# Antibody Fv against Aliivibrio salmonicida pyrimidine/purine nucleoside phosphorylase

Target sequence: MLTVNSYFDESVKSIGFEQNKNAISVGVMLPGSYTFGTNAAEKMTVVTGSLTIKRSSDADWVTFSSGEFFSVEGSSSFDVNVEIETAYLCEYL

Starting Fv: VH: QVQLVQSGAEVKKPGASVKVSCKAFGYNFTREFIHWVRQAPGQGLEWVGWILPRYGTTRYAQKFQGRVTMTRDTSISTAYMELSRLRSDDTAVYYCARFDLNLGSLAFGYWGQGTMVTVSS VL: DIQMTQSPSSVSASVGDRVTIACQASQSIRKNLNWYQQRPGKAPQLLIYKASSLHSGVPSRFSGSGSGTDFTLTINSLQPEDFATYYCQQHNSLSRTFGGGTKLEIK

The predicted pose of the binder on its target:
Amino acid sequence: MLTVNSYFDESVKSIGFEQNKNAISVGVMLPGSYTFGTNAAEKMTVVTGSLTIKRSSDADWVTFSSGEFFSVEGSSSFDVNVEIETAYLCEYL
Amino acid sequence: QVQLVQSGAEVKKPGASVKVSCKAFGYNFTREFIHWVRQAPGQGLEWVGWILPRYGTTRYAQKFQGRVTMTRDTSISTAYMELSRLRSDDTAVYYCARFDLNLGSLAFGYWGQGTMVTVSS
Amino acid sequence: DIQMTQSPSSVSASVGDRVTIACQASQSIRKNLNWYQQRPGKAPQLLIYKASSLHSGVPSRFSGSGSGTDFTLTINSLQPEDFATYYCQQHNSLSRTFGGGTKLEIK
């Protein structure tokens, strides 16, 4: 049975699974501003939509749209401004 | 159909305030950002800021910080931009704009018709 | 803020000509660039998003290219209705900025 994870008062939802022993999640973010913490390093791919993010090492915000990806260090955090409904894929490294 | 309809032209004296409205039609107003962009006569486009109506959260361009206030009334699907301590160089057409959600990118596909604000002594 | 430098500021051309408009960002904006067309007395209209994707209903004579800091808008076989001012706009950062515009005039 798949379990839906919900964050930020139902504004972000994801489903986690494993593929070849790799932890993966797929999710949707509604428009809003969010802060995410990381344990493992993450590769985030925008499936459809756009994410404007700022990682702790970033000098300024940067935008990733459909088909693009970015990485976040483990034991870190990043801020996200979601300006349109966005679906994403997250791979835990 | 998505449509943004703005309030009519305003003439103001220096030092006054102006409040421009933008009424949204054809979509869920609370869930989508409204951006404001202005254009002085014969000049280019200048981003003023945005509001997310669901939360009333805002971000303003640095140039306008302290003089602009963006608000909304979700019961009538209307966003507002108020600019205070007006100067002659605030004379411009003020547009509201929204992203085209079908693009998967942050591009203004829908614009209001514009509101001319004239600041003169 | 990311500065957007647009050139030329104006260009005169004849119907059927090929026109190229340049836009340069002060730092990499990847492909986070839009092009707008504005006819006199009208609101801007989206032409191109993600540097090279044509918005719905835009004629195929329009094209965009570039990434990073250098971008171009090209109009092949200019038509009378293409008289307008063209603006590039970045959305890489939360603060949007526009180029100064290029006014396209017919000879």
């Amino acid at each position: 049975m798949l379990t839906v994870n919900s964050y930020f008062d139902e504004s972000v939802k994801s489903i986690g699974f494993e593929q070849n022993k790799n932890a993966i999640s797929v999710g949707v973010m509604l428009p809003g501003s969010y802060t995410f913490g990381t344990n493992a390093a993450e590769k985030m791919t925008v499936v459809t939509g756009s994410l404007t993010i700022k990682r702790s090492s970033d000098a300024d915000w940067v935008t990733f749209s459909s088909g693009e990806f970015f990485s976040v260090e483990g034991s870190s955090s990043f801020d996200v401004n979601v300006e349109i409904e966005t679906a994403y894929l997250c791979e835990y490294l | 159909q998505v449509q943004l309809v703005q309030s009519g032209a305003e003439v103001k004296k220096p030092g006054a305030s102006v409040k421009v409205s933008c009424k949204a039609f054809g979509y869920n107003f609370t869930r989508e950002f409204i951006h404001w962009v202005r254009q002085a006569p014969g000049q280019g486009l200048e981003w003023v800021g945005w509001i997310l109506p669901r939360y009333g959260t805002t971000r303003y361009a640095q140039k306008f910080q302290g003089r602009v206030t963006m608000t909304r009334d979700t019961s009538i699907s209307t966003a507002y931009m108020e600019l205070s301590r007006l100067r002659s160089d605030d004379t411009a057409v003020y547009y509201c704009a929204r992203f085209d959600l079908n693009l998967g990118s942050l591009a203004f596909g829908y614009w209001g018709q514009g509101t001319m604000v004239t600041v003169s002594s | 803020d990311i500065q957007m430098t647009q050139s030329p500021s104006s260009v005169s051309a004849s119907v059927g000509d090929r026109v190229t408009i340049a836009c340069q960002a002060s730092q990499s904006i990847r492909k986070n660039l839009n092009w707008y067309q504005q006819r006199p007395g009208k609101a801007p209209q989206l032409l191109i998003y993600k540097a090279s994707s044509l918005h719905s209903g835009v004629p195929s004579r329009f094209s965009g290219s570039g990434s990073g800091t250098d971008f171009t808008l090209t109009i092949n076989s200019l038509q009378p209705e293409d008289f307008a001012t063209y603006y590039c706009q970045q959305h890489n950062s939360l603060s949007r900025t526009f180029g100064g515009g290029t006014k396209l005039e017919i000879k």

The site covered the target strand around Thr63 and nearby loops carrying Pro31, Gly49, Asp60 and Glu83 to Glu85. Binder residues are labelled VH or VL, all others belong to the target, and numbering is sequential along each chain. All structures and binding outcomes were computed, not measured.

## 1. VL Arg96 to His

VL Arg96 to His was predicted to be affinity-neutral, and the starting design remained the running best. The CDR-L3 arginine had formed a salt bridge with target Glu83, which the shorter histidine hardly reached. New hydrogen bonds elsewhere, to Ser11, Ser66 and Asp60, may have compensated.

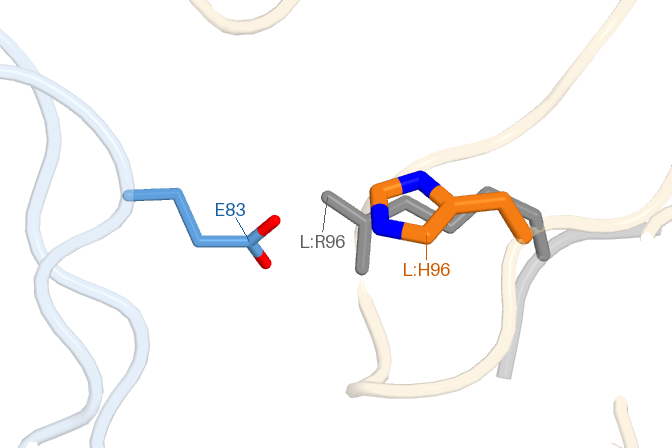
VL Arg96 to His beside target Glu83, with the old side chain gray, the new one orange and target residues blue. These views use one predicted model apiece and draw its polar contacts as dashes; only those that persist from model to model count as bonds in the text.

## 2. VH Leu52 to His

In the model, VH Leu52 to His left the binder far worse at binding, and it was dropped. The CDR-H2 leucine had rested against target Pro31, and the variant could not be placed reliably. A polar imidazole may have been a poor partner for the nonpolar proline ring.

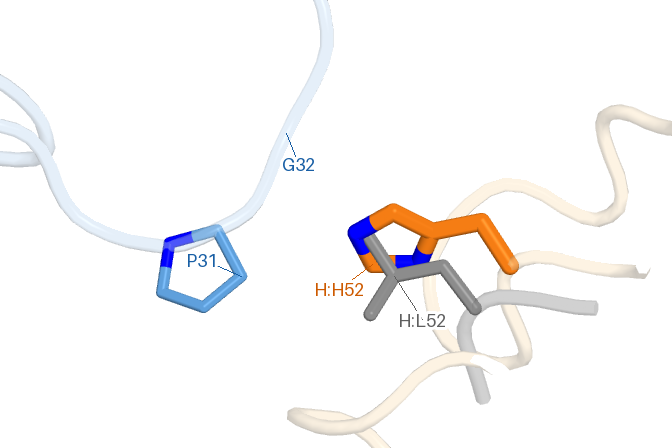
VH Leu52 to His beside target Pro31 and Gly32.

## 3. VL Asn32 to Ser, VL Leu94 to Tyr

With VL Asn32 to Ser and VL Leu94 to Tyr, predicted affinity sank far below the running best, so neither was kept. The asparagine had hydrogen-bonded to the target Thr63 backbone, while the leucine lay against Thr52, Trp61 and Asn81. No dependable complex emerged. Serine may have been too short, or tyrosine too bulky.

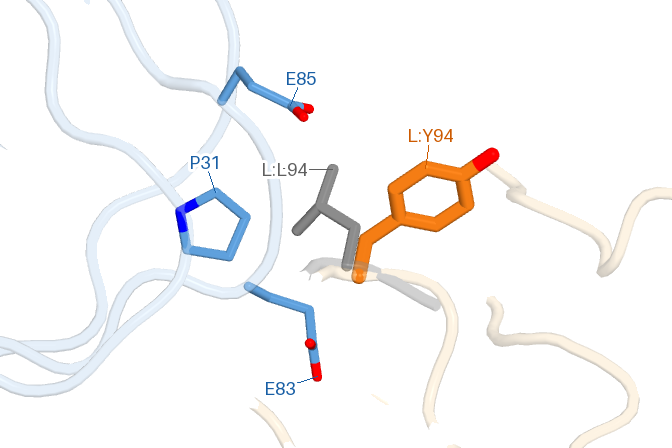
VL Leu94 to Tyr, with the old binder laid onto the new pose, near target Pro31, Glu83 and Glu85.

## 4. VH Arg31 to Phe, VH Tyr55 to His

VH Arg31 to Phe with VH Tyr55 to His probably produced weaker binding in the model, and the pair was set aside. VH position 31 only grazed the target before and after. VH Tyr55 had hydrogen-bonded to target Ser11, whereas histidine merely brushed Pro31. VH Trp50 also replaced VH His35 in bonding to Glu83, so no single cause stood out.

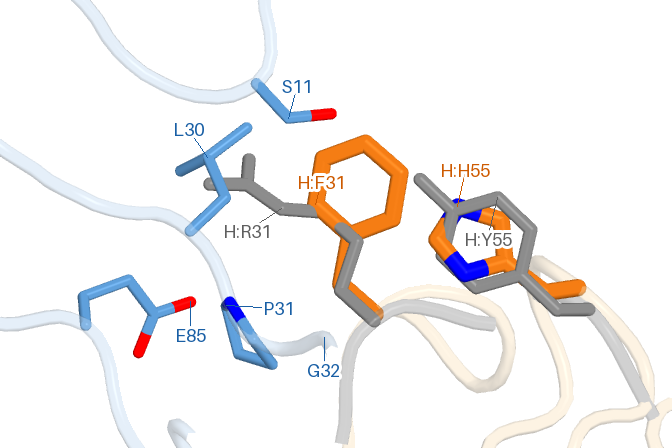
VH Arg31 to Phe and VH Tyr55 to His near target Ser11, Pro31 and Glu85.

## 5. VH His35 to Arg, VL His91 to Tyr

The variant with VH His35 to Arg and VL His91 to Tyr was predicted to bind far less tightly than the running best and was discarded. VH His35 had hydrogen-bonded to target Glu83, and the VL His91 backbone to Thr63. The new binding geometry was uncertain, but either larger side chain could have crowded the interface.

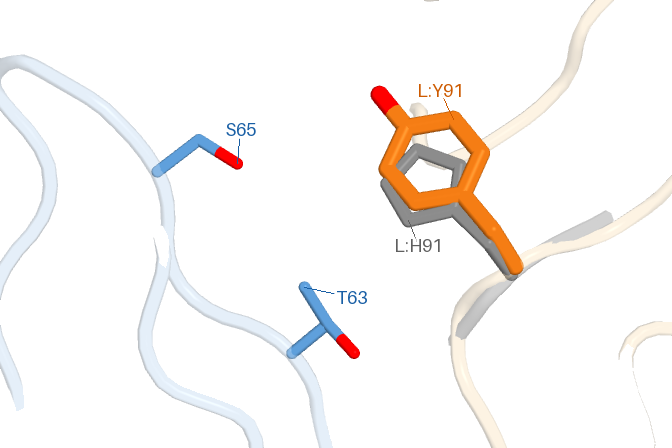
VL His91 to Tyr beside target Thr63 and Ser65.

## 6. VL Asn92 to Arg

The computed effect of VL Asn92 to Arg was a large reduction in binding, so asparagine stayed. It had sat against target Val62 and bonded through its backbone to Thr63. The variant found no convincing placement, perhaps because the long, charged side chain disrupted this close backbone pairing.

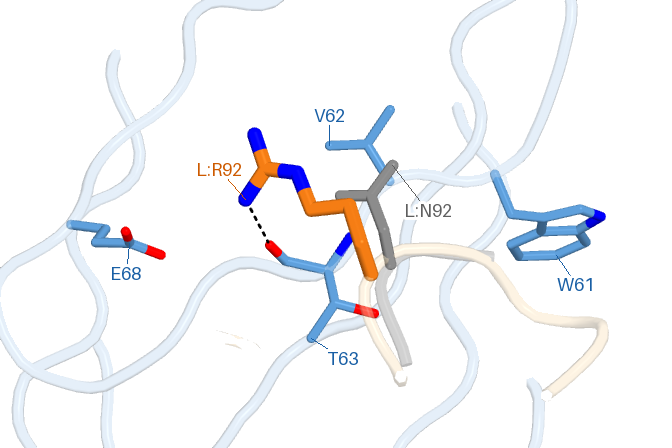
VL Asn92 to Arg near target Trp61, Val62, Thr63 and Glu68.

## 7. VH Phe33 to His, VH Leu52 to Tyr, VH Gly104 to Asp

Together, VH Phe33 to His, VH Leu52 to Tyr and VH Gly104 to Asp were predicted to enhance affinity, and this became the running best. Where phenylalanine had only leaned on target Pro31 and Glu83, histidine hydrogen-bonded to the Glu83 backbone. Tyrosine preserved leucine's contact with Pro31. In CDR-H3, glycine had skimmed the surface, but aspartate met Gly49 and hydrogen-bonded to Thr48 and Ser66, whose hydroxyls suit a carboxylate. The gains plausibly outweighed bonds lost by VH His35 and VH Tyr55, though no swap was tested alone.

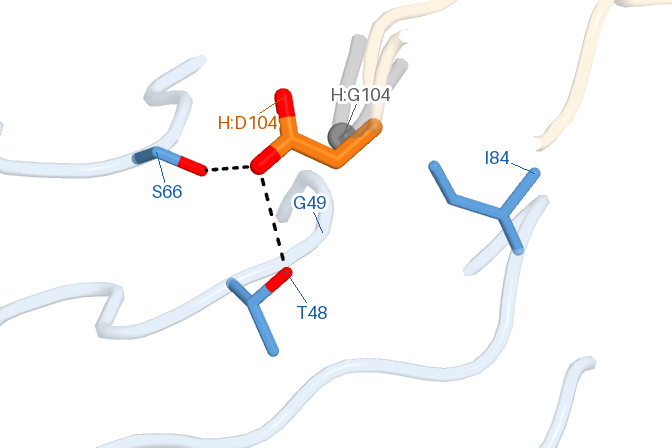
VH Gly104 to Asp near target Thr48, Gly49, Ser66 and Ile84.

## 8. VH Ser105 to Ile, VL Asn92 to Met

In the model, VH Ser105 to Ile with VL Asn92 to Met left the binder much worse at binding, and both were dropped. VH position 105 remained marginal to target Ile84. Methionine retained the backbone pairing with Thr63 but lost asparagine's side-chain bonds to the Trp61 and Thr63 backbones. CDR-H3 contacts with Thr48 and Ile84 also thinned. A long side chain at VL position 92 was again a possible cause.

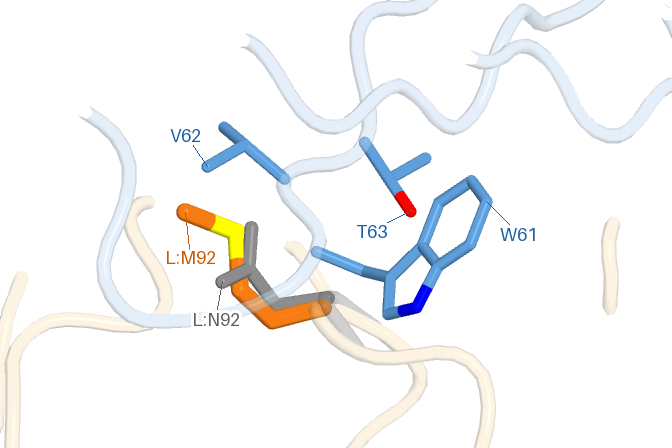
VL Asn92 to Met beside target Trp61, Val62 and Thr63.

## 9. VH His33 to Asn, VL His91 to Leu

After VH His33 to Asn and VL His91 to Leu, expected affinity fell well below the running best, which stood. Asparagine lost histidine's bond to the target Glu83 backbone, while leucine kept the backbone bond to Thr63. VH Asp104 also lost its bonds to Thr48 and Ser66, suggesting a disturbance beyond the swapped positions.

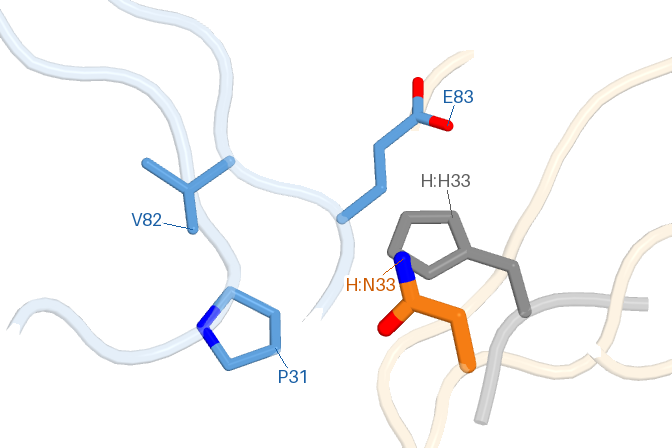
VH His33 to Asn near target Pro31, Val82 and Glu83.

## 10. VH His33 to Tyr, VH Leu101 to Thr, VL Ser93 to Asn

VH His33 to Tyr, VH Leu101 to Thr and VL Ser93 to Asn produced essentially unaltered predicted binding, and the variant was not adopted. Tyrosine bonded to target Asn81 instead of the Glu83 backbone, and threonine still touched Ile84. Asparagine bonded to Asp60 and lay against Trp61, both of which serine had scarcely reached. Losses elsewhere, including the VH Asp104 bond to Thr48, may have cancelled the gains.

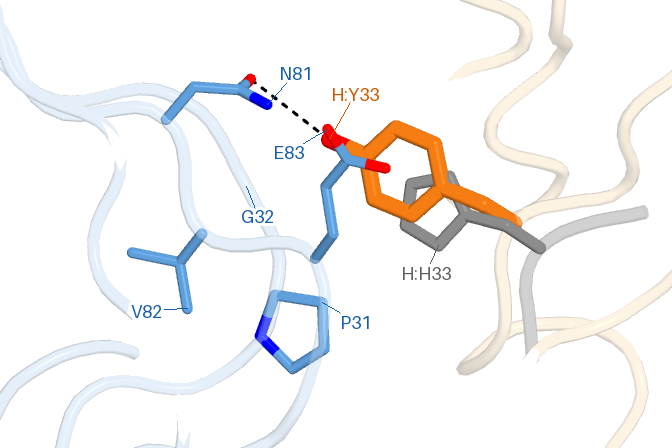
VH His33 to Tyr near target Pro31, Asn81 and Glu83.

## 11. VH Glu32 to Ala

The VH Glu32 to Ala variant was predicted to bind slightly more tightly and became the running best. The CDR-H1 glutamate had sat near target Glu85, another negative charge. Alanine made no lasting contact, so relief of repulsion was the likely benefit. VH His35 also regained its bond to Glu83, while VH Asp104 lost its bond to Thr48.

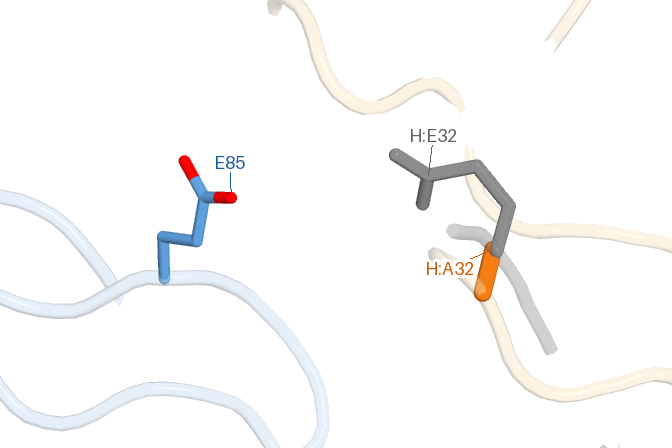
VH Glu32 to Ala beside target Glu85.

## 12. VL Ser53 to Asn, VL Asn92 to Ser

The modelled effect of VL Ser53 to Asn with VL Asn92 to Ser was about neutral, and the running best stood. VL position 53 made no stable contact in either form. Serine at VL position 92 gave up the contact with target Val62 and the side-chain bond to Thr63 but held the backbone pairing, which apparently sufficed with a small residue.

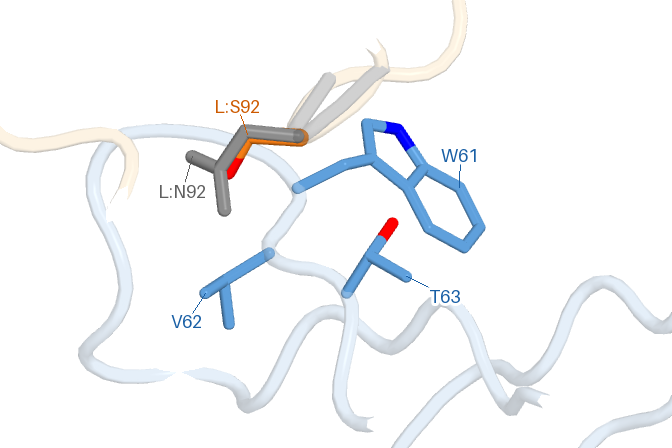
VL Asn92 to Ser beside target Trp61, Val62 and Thr63.

## 13. VH Ile34 to Met, VL Asn92 to Ser

VH Ile34 to Met with VL Asn92 to Ser was computed to be roughly affinity-neutral and was not carried forward. Neither residue at VH position 34 engaged the target steadily. Serine again preserved the backbone bonds to target Thr63, supporting the idea that size mattered more here than asparagine's amide.

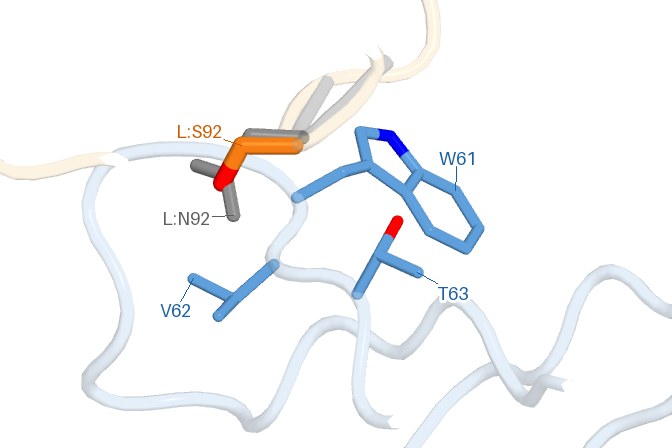
VL Asn92 to Ser with target Trp61 through Thr63.

## 14. VH Leu106 to His, VL Ser93 to Asn

In the model, VH Leu106 to His with VL Ser93 to Asn left the binder better at binding, and this became the running best. Histidine kept leucine's contacts with target Ser50 and Ile84 and added Glu83. Asparagine, reaching farther than serine, hydrogen-bonded to Asp60 and rested on Trp61. VH Asp104 also recovered its bond to Thr48. Both swaps plausibly suited their acidic neighbours, but their contributions could not be separated.

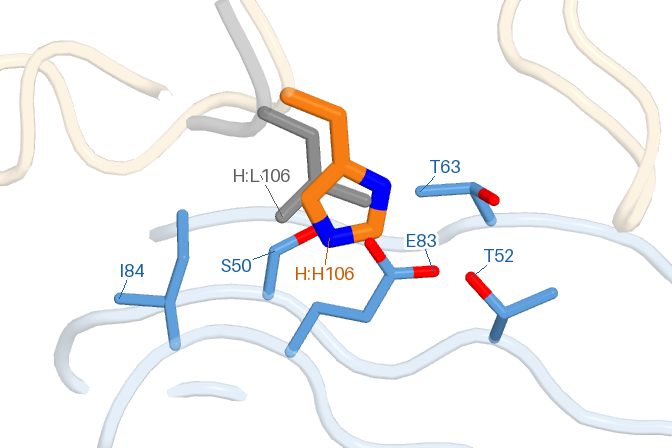
VH Leu106 to His near target Ser50, Glu83 and Ile84.

## 15. VH Leu101 to Met, VL His91 to Thr, VL Asn93 to Trp

With VH Leu101 to Met, VL His91 to Thr and VL Asn93 to Trp, predicted affinity dropped far below the running best, and none was kept. The old residues had engaged target Ile84, Thr63 and the Asp60–Trp61 loop, respectively. The new complex was too uncertain to interpret, although tryptophan's bulk and the loss of VL His91 were both candidate causes.

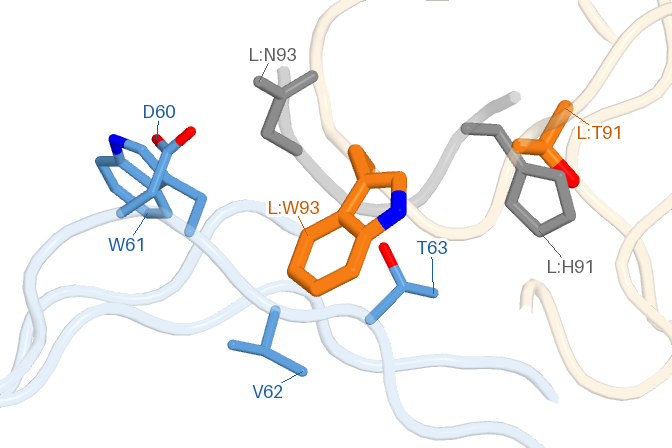
VL Asn93 to Trp and VL His91 to Thr near target Asp60 through Thr63.

## The resulting design

The best design came from step 14, combined the swaps of steps 7, 11 and 14, and was predicted to bind far better than the start.

Final Fv: VH: QVQLVQSGAEVKKPGASVKVSCKAFGYNFTRAHIHWVRQAPGQGLEWVGWIYPRYGTTRYAQKFQGRVTMTRDTSISTAYMELSRLRSDDTAVYYCARFDLNLDSHAFGYWGQGTMVTVSS VL: DIQMTQSPSSVSASVGDRVTIACQASQSIRKNLNWYQQRPGKAPQLLIYKASSLHSGVPSRFSGSGSGTDFTLTINSLQPEDFATYYCQQHNNLSRTFGGGTKLEIK

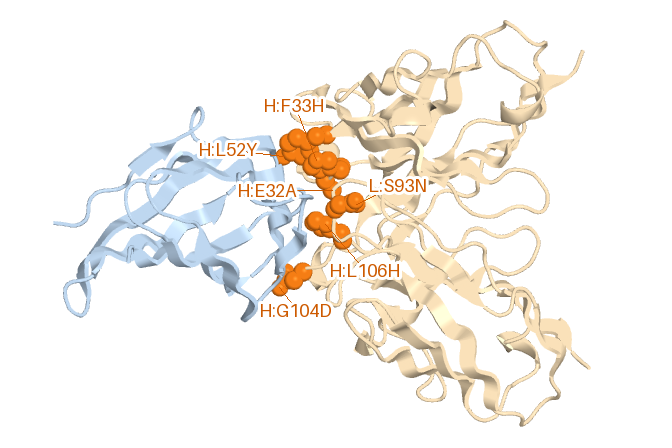
The final complex, with the target pale blue, the binder pale orange and side chains that differ from the start as orange spheres.

## What the predictions favored

Along the target's Thr63 strand, the predictions favored backbone bonding from VL His91 and a compact Asn or Ser at VL position 92. Around these, VL Asn32 bonded to Thr63, VL Asn93 to Asp60, VL Leu94 lay against Trp61, and VL Arg30 paired with Glu68.

Around target Glu83 and Ile84, they favored histidines at VH positions 33, 35 and 106 beside nonpolar VH Phe99 and VH Leu101. The VL Arg96 salt bridge appeared replaceable. Target Pro31 suited Leu or Tyr at VH position 52, and the Thr48 and Ser66 hydroxyls suited VH Asp104.

The predictions argued against an acid at VH position 32 near target Glu85, histidine at VH position 52 and long side chains at VL position 92. Every variant replacing VL His91, and the one replacing VL Asn32 and VL Leu94, also had much weaker predicted binding, though none of those swaps was tested alone.